Interviewer: The target is the antitoxin SocA-like Panacea domain-containing protein: MEIINILYKINSIILSNYILKNYGSMSHLKLQKLLFYCDAYHLAYFDEELIEDRFEAWVHGPVSRIVYGELKDKSILYSDLSYIDNGIDPCEEFSKLASTQKELLIDVLNELSAWTGLELETVVHKEYPWIEARRGYALGDKCSVNISKEITKLFYKKELNVRN

The starting binder is a nanobody: QVKLQESGGGLVQPGESLTLSCAVSVRNFFLFIFGWYRQAPGKQREMVASISPLGATNYLDSVKGRFTVSRDNTKNTVKLQMNSLKPEDTAIYYCNADKKFPLSDKDYWGQGTQVTVSS

Co-folded model of the target and the binder:
Amino acid sequence: MEIINILYKINSIILSNYILKNYGSMSHLKLQKLLFYCDAYHLAYFDEELIEDRFEAWVHGPVSRIVYGELKDKSILYSDLSYIDNGIDPCEEFSKLASTQKELLIDVLNELSAWTGLELETVVHKEYPWIEARRGYALGDKCSVNISKEITKLFYKKELNVRN
Amino acid sequence: QVKLQESGGGLVQPGESLTLSCAVSVRNFFLFIFGWYRQAPGKQREMVASISPLGATNYLDSVKGRFTVSRDNTKNTVKLQMNSLKPEDTAIYYCNADKKFPLSDKDYWGQGTQVTVSS
């Protein structure tokens, strides 16, 4: 009989604060990409979403409206974000995830936080989930179409199974 | 730091079997794609078998049906069962570990284990 691990979701604002606290200041757009990739690889490895957020296929990459709503001031969007203590310890909430979830997320964040937001944007623009959500839109068009989590899951599962 | 140690190689006669094992020292074993590669004298290294974190396998055409790759996420081992061995399978066999993230260039190799099938 296989042991079934219980998987937990985390609130996207809490995960955002965890990232800022442990990986330092970054642009809002970079933060959004890190959130997207955390959820994408979680879907691929575990078949379950990590966060409830849906990501829209914006020009510069996937964006969560929940996180964007928290930081919607345009001056904040183009400035670096820093961790602000709001009385909820993001590390404590992160610790409630299963050990396999934490191992995955730490690996994803360690790997991808070293890249600039522009480098991450370049990668996401070449990947099917974002491209498919943009179908019918010109390169610079505003787009609020949700990137399919099912397509995201299948795409990154395929990436895990193919050696280049 | 990821360390890979192969074992189980040796000298066998055609038609015999061997099991290669790769012990992997890493904290996040389940995240890796593992592969077995081989290199015969004067030949380029070639992938023989691979196994994904989700258990999907791929094989070199010439070994399909004879070789089976497996992984044990609790023992942190990767195995290659080699049946119906032929002289053409003579090579050094290497274990490889790789994580498939965007723009990642990190993979890891073992030292290799010799498999010799007498002619």

Designer: Every structure and every effect on binding here is a computed prediction, not a measurement.

Interviewer: Numbering sequentially along each chain, the first trial changes the binder's F to L at position 34, P to L at position 102 and L to G at position 103. Does it bind better?

Designer: No, it is predicted to bind worse, so the start remains the parent sequence. In the parent's CDR3, P102 rests against target Y41 and L112, and L103 against target W115 and V123, while F34 makes no steady contact. The variant cannot be placed reliably, and no single mutation can be blamed.

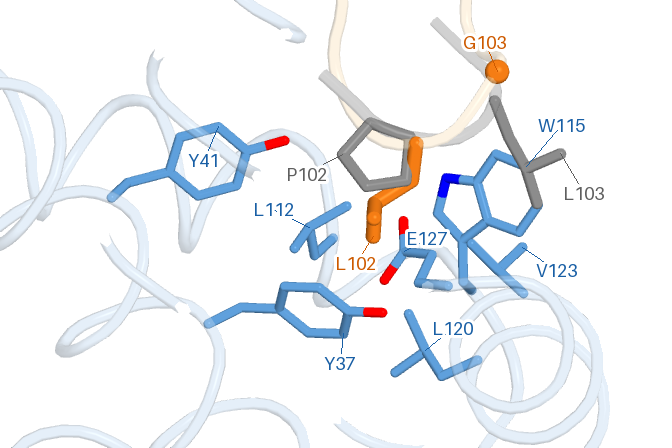
P to L at position 102 and L to G at position 103, old side chains gray and new orange, with target residues including Y41, L112, W115 and V123 in blue. Only one of the repeated predictions is pictured each time, with dashes for its possible hydrogen bonds; only those that persist from model to model count as bonds in the text.

Interviewer: Would N to G at position 28, I to N at position 33 and P to M at position 102 make binding weaker or stronger?

Designer: Stronger, by prediction, and this becomes the parent. G28 bonds to target D107 through its backbone, replacing N28's hydrogen bond, and position 33 stays marginal. M102 trades target Y41 for Y37 and V123 while keeping L112, plausibly suiting a long, flexible, nonpolar side chain. Binder F30 also takes over L31's contacts with target Y45 and L104. The credit belongs to the set.

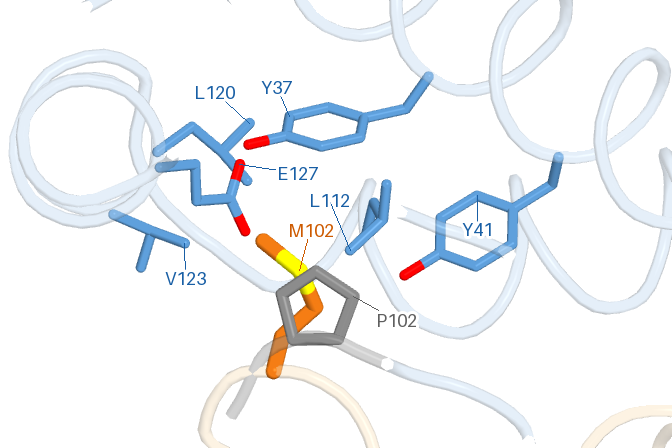
P to M at position 102, with target Y37, Y41, L112 and V123.

Interviewer: Is the variant with F to T at position 30 a stronger binder?

Designer: Yes, it is modelled as stronger, and is carried forward. This CDR1 position keeps its backbone hydrogen bonds to target Y45 and D107. Threonine gives up the ring's packing against target Y45 and T100, but nestles against D107 and adds a hydrogen bond there. Pairing a hydroxyl with that carboxylate probably explains the gain.

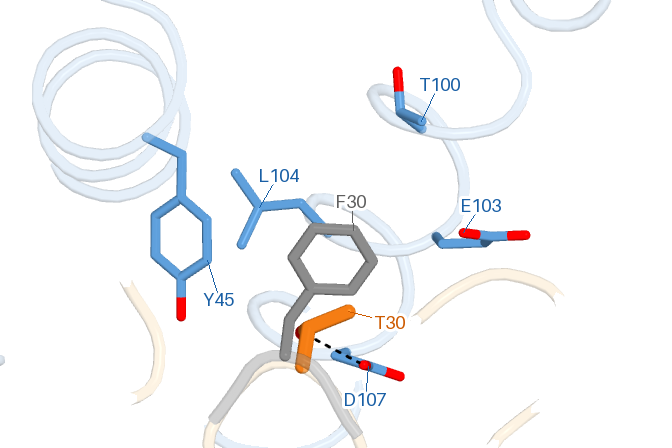
F to T at position 30, with target Y45, E103, L104 and D107.

Interviewer: What would you expect T to Y at position 30 to do?

Designer: I expect it to weaken binding, so T30 stays. Tyrosine regains packing against target Y45 and hydrogen-bonds to E103, but loses the side-chain bond to D107. Both aromatic residues trail threonine, suggesting that a small donor beside D107 is worth more than bulk.

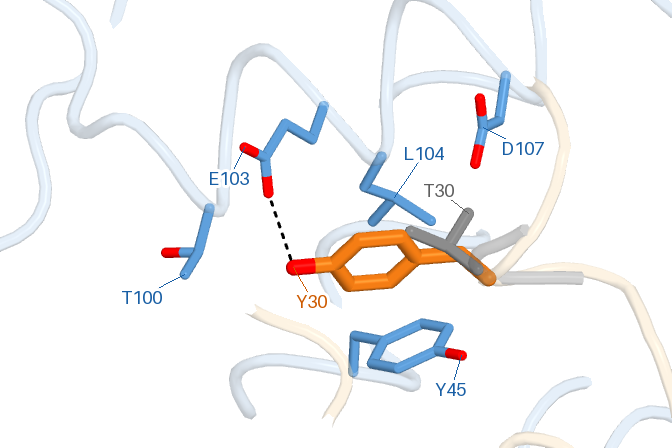
T to Y at position 30, with target Y45, E103 and D107.

Interviewer: What's the likely effect of L to Q at position 31?

Designer: A large predicted loss, and it is dropped. L31 lies against target D107, whereas the glutamine variant has no dependable pose. Perhaps the nonpolar leucine helps hold CDR1 in shape.

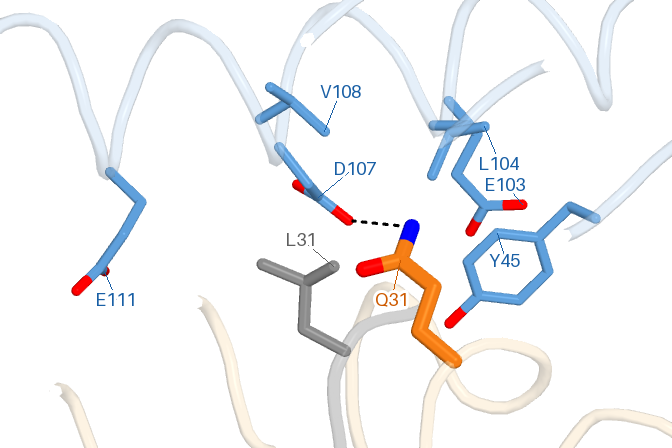
L to Q at position 31, with target L104, D107 and V108.

Interviewer: Does P to M at position 53 improve binding?

Designer: No, computed binding is far worse, so proline stays. P53, in CDR2, sits against target L160, and with methionine the binder finds no convincing placement. Proline's rigid ring may set the loop's turn.

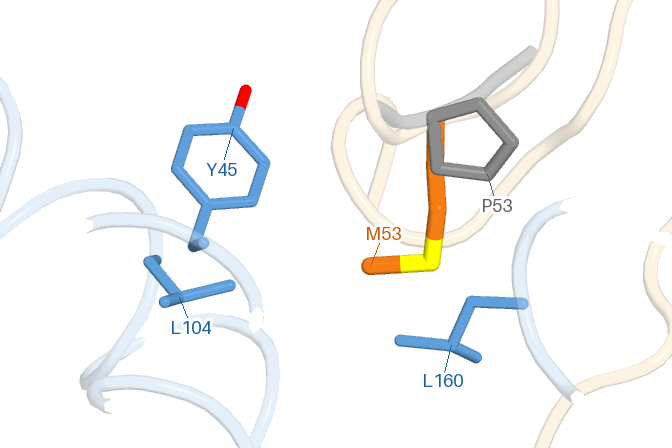
P to M at position 53, with target Y45, L104 and L160.

Interviewer: Would K to R at position 99 bind more weakly or more strongly?

Designer: More weakly, in the prediction, so lysine stays. Either residue forms a salt bridge from CDR3 to target E111, and binder P53 even gains a backbone hydrogen bond to target Y45. The contacts don't explain the loss.

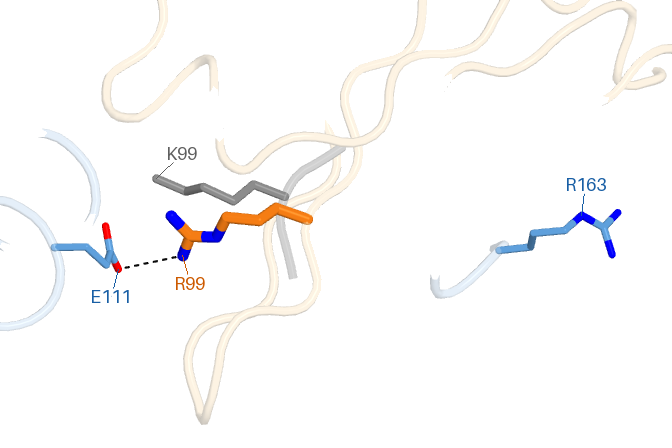
K to R at position 99, with target E111 and R163.

Interviewer: Does D to Y at position 98 give a stronger binder than the parent sequence?

Designer: Yes, it is predicted to be stronger, and becomes the parent. D98, in CDR3, only grazes target R163, while tyrosine lies against V162 and R163. Elsewhere, binder N33 gains a hydrogen bond to target L160's backbone, and binder P53 and N73 gain bonds to target Y45. Binder L103 loses its packing against target W115 and E119.

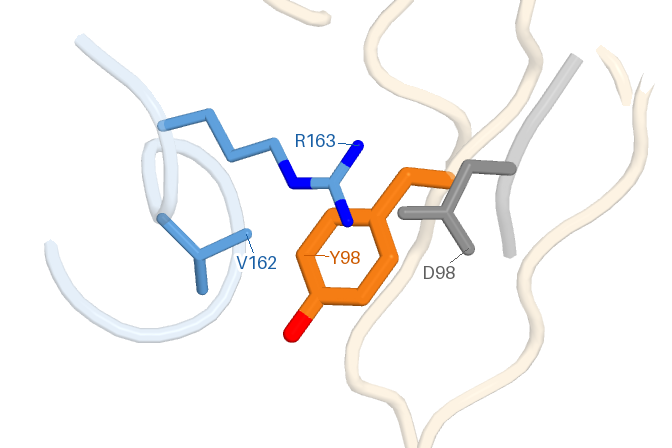
D to Y at position 98, with target V162 and R163.

Interviewer: What do you expect from Y to Q at position 98?

Designer: No real change in predicted binding, so Y98 stays. Glutamine merely brushes target R163 and N164, and those new hydrogen bonds vanish, though binder L31 picks up target E111 and binder L103 regains target W115. The ring seems dispensable, so the earlier gain may owe more to removing aspartate.

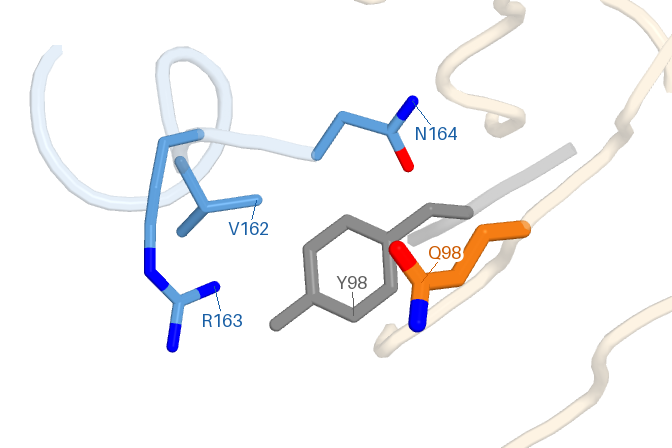
Y to Q at position 98, with target V162, R163 and N164.

Interviewer: What's the likely effect of K to R at position 99 on this parent?

Designer: Essentially none, as modelled, and it isn't adopted. The salt bridge to target E111 persists, as expected when one positive side chain replaces another.

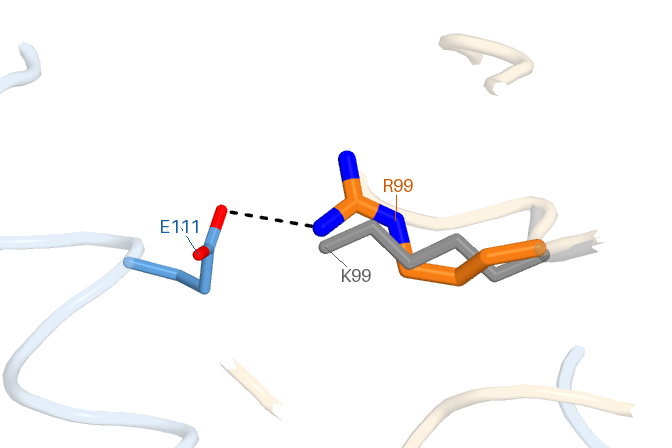
K to R at position 99, with target E111.

Interviewer: Does A to L at position 56 make it bind better?

Designer: No, predicted binding stays about the same, and alanine remains. A56, in CDR2, skims target N161 and N164, and leucine skims only N161. At this edge of the interface, extra bulk apparently finds nothing to fill.

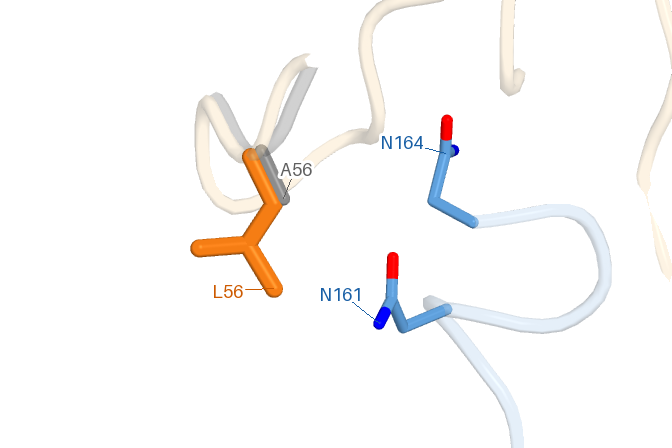
A to L at position 56, with target N161 and N164.

Interviewer: Would R to L at position 27, G to H at position 28 and M to Q at position 102 weaken or strengthen binding?

Designer: They are predicted to weaken it greatly, and are discarded. In the parent, R27 hydrogen-bonds to target N110's backbone, G28 hardly meets the target, and M102 sits among target Y37, L112, W115 and V123. The variant has no trustworthy pose. A polar amide may suit that hydrophobic patch poorly, but this trial doesn't isolate it.

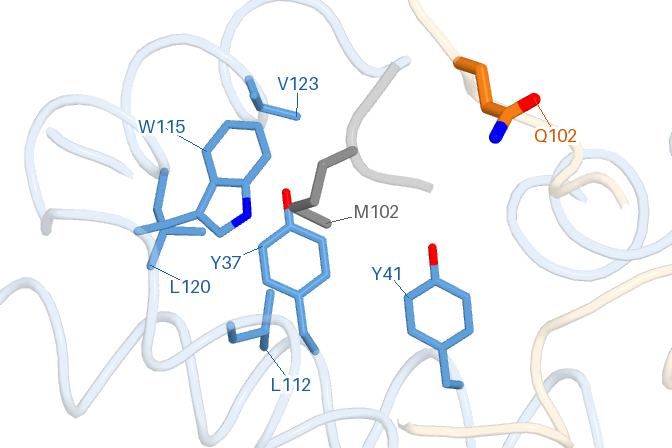
M to Q at position 102, the variant laid onto the earlier pose, with target Y37, L112, W115 and V123.

Interviewer: With Y98 now present, is P to M at position 53 a stronger binder?

Designer: No, it is again modelled as far weaker, and proline stays. Methionine reaches target Y41 and Y45 as well as L160, but the backbone bonds from binder positions 53 and 30 to Y45 disappear, and binder Y98 leaves target V162. Added contacts seemingly cannot make up for disturbing the loops.

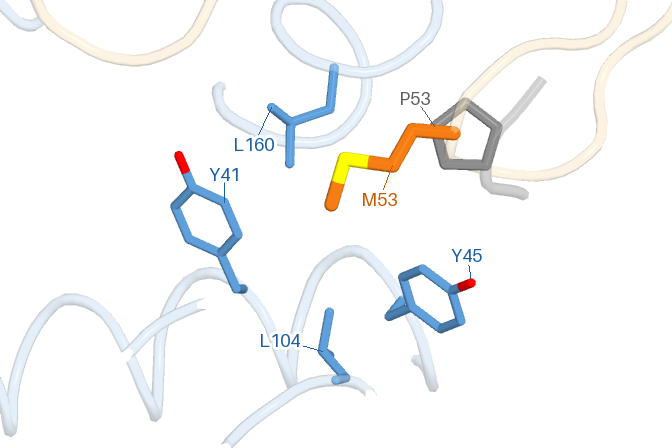
P to M at position 53, with target Y41, Y45 and L160.

Interviewer: What would you expect L to F at position 54 to do?

Designer: I expect weaker binding, so leucine stays. L54, in CDR2, leans on target Y45 and K157. Phenylalanine keeps both and adds target A44, L160 and N161, so the contacts don't account for the loss.

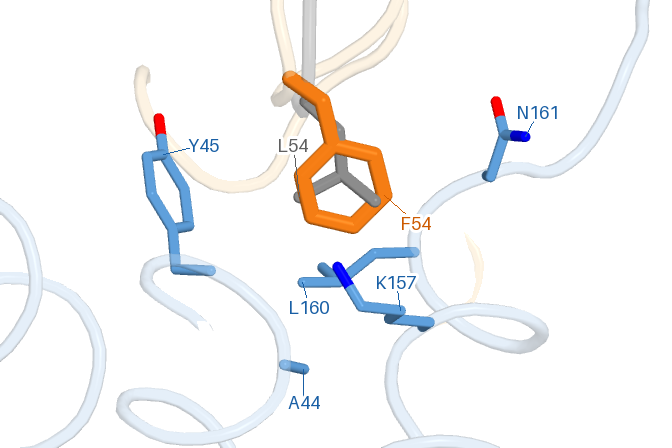
L to F at position 54, with target A44, Y45, K157, L160 and N161.

Interviewer: What's the likely effect of L to V at position 31?

Designer: A large computed loss, so it is rejected. Where leucine presses against target D107, the shorter valine scarcely reaches D107 or L104. Binder N73 and T74 also lose hydrogen bonds to target Y45 and E103, respectively. Since glutamine fares badly too, both shape and nonpolar character probably matter.

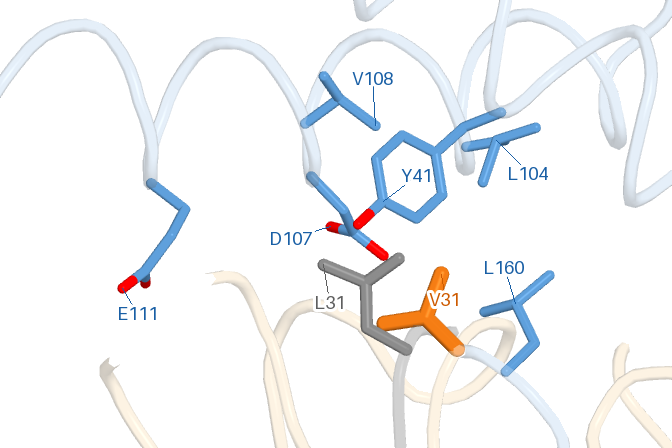
L to V at position 31, with target L104, D107 and V108.

Interviewer: Does K to R at position 100 improve binding?

Designer: Yes, predicted binding goes up, and this becomes the parent. Both side chains extend from CDR3 along target E159 and V162, but arginine lacks lysine's salt bridge to E159. The contacts leave this gain unexplained.

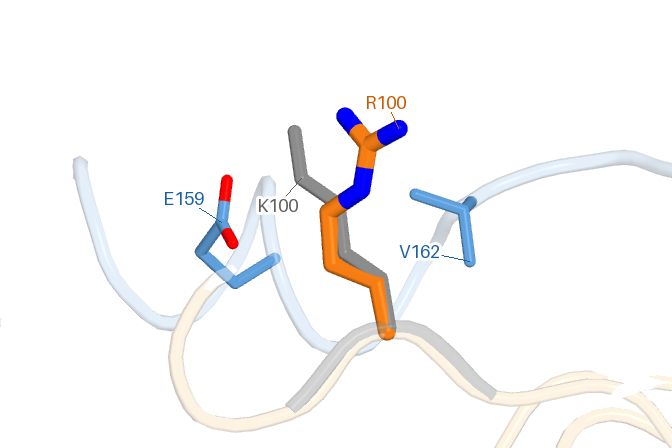
K to R at position 100, with target E159 and V162.

Interviewer: Would L to R at position 31 bind more weakly or more strongly?

Designer: Far more weakly, by prediction, so L31 stays. The binder adopts a different pose, with arginine leaving target D107 for A114, W115 and a salt bridge to E119. The original arrangement probably cannot accommodate a long, charged side chain here.

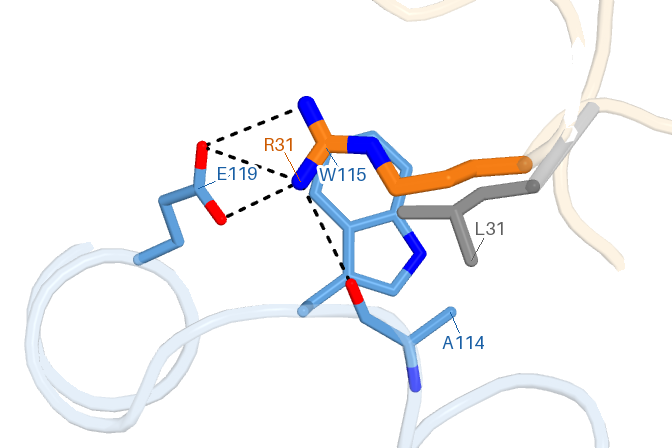
L to R at position 31, the old binder laid onto the new pose, with target A114, W115 and E119.

Interviewer: Next to R100, does K to R at position 99 give a stronger binder?

Designer: No, it is predicted to be equivalent, and K99 stays. Once more, either residue pairs with target E111, and arginine offers no apparent advantage.

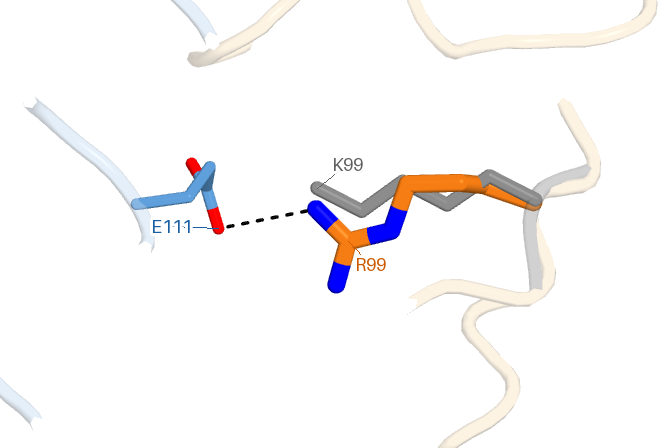
K to R at position 99, beside target E111.

Interviewer: Which design is best overall?

Designer: The parent carrying G28, T30, N33, Y98, R100 and M102: QVKLQESGGGLVQPGESLTLSCAVSVRGFTLFNFGWYRQAPGKQREMVASISPLGATNYLDSVKGRFTVSRDNTKNTVKLQMNSLKPEDTAIYYCNAYKRFMLSDKDYWGQGTQVTVSS

It is predicted to bind far better than the start, with a confidently modelled interface.

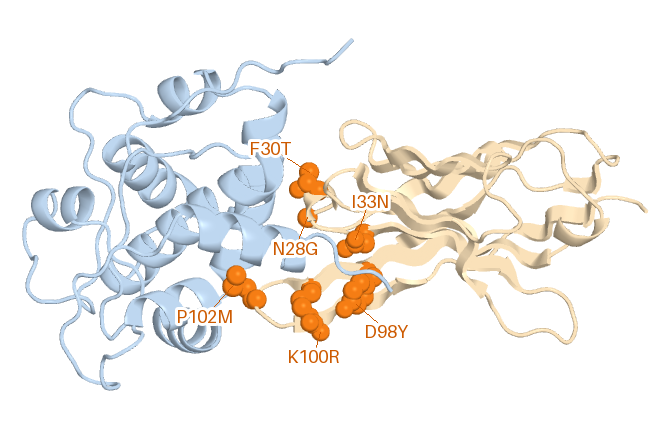
The whole final complex, target pale blue and binder pale orange, with side chains that differ from the start as orange spheres.

Interviewer: What does this target want from a binder?

Designer: In CDR1, the predictions favor a small hydrogen-bond donor, T30, facing target D107, with backbone bonds to target Y45 and D107, and leucine at position 31. In CDR2, they favor rigid P53 against target L160, and leucine over phenylalanine at position 54.

In CDR3, the favored design pairs positive K99 with target E111, lays R100 along target E159 and V162, and sets nonpolar F101, M102 and L103 against the target patch around Y41, L112 and V123, though none of those three is tested alone. Position 98 accepts tyrosine or glutamine, with aspartate less favored, and position 56 tolerates alanine or leucine.

The predictions argue against aromatics at binder position 30 and, most strongly, against replacing L31 or P53, even when the replacement touches more of the target.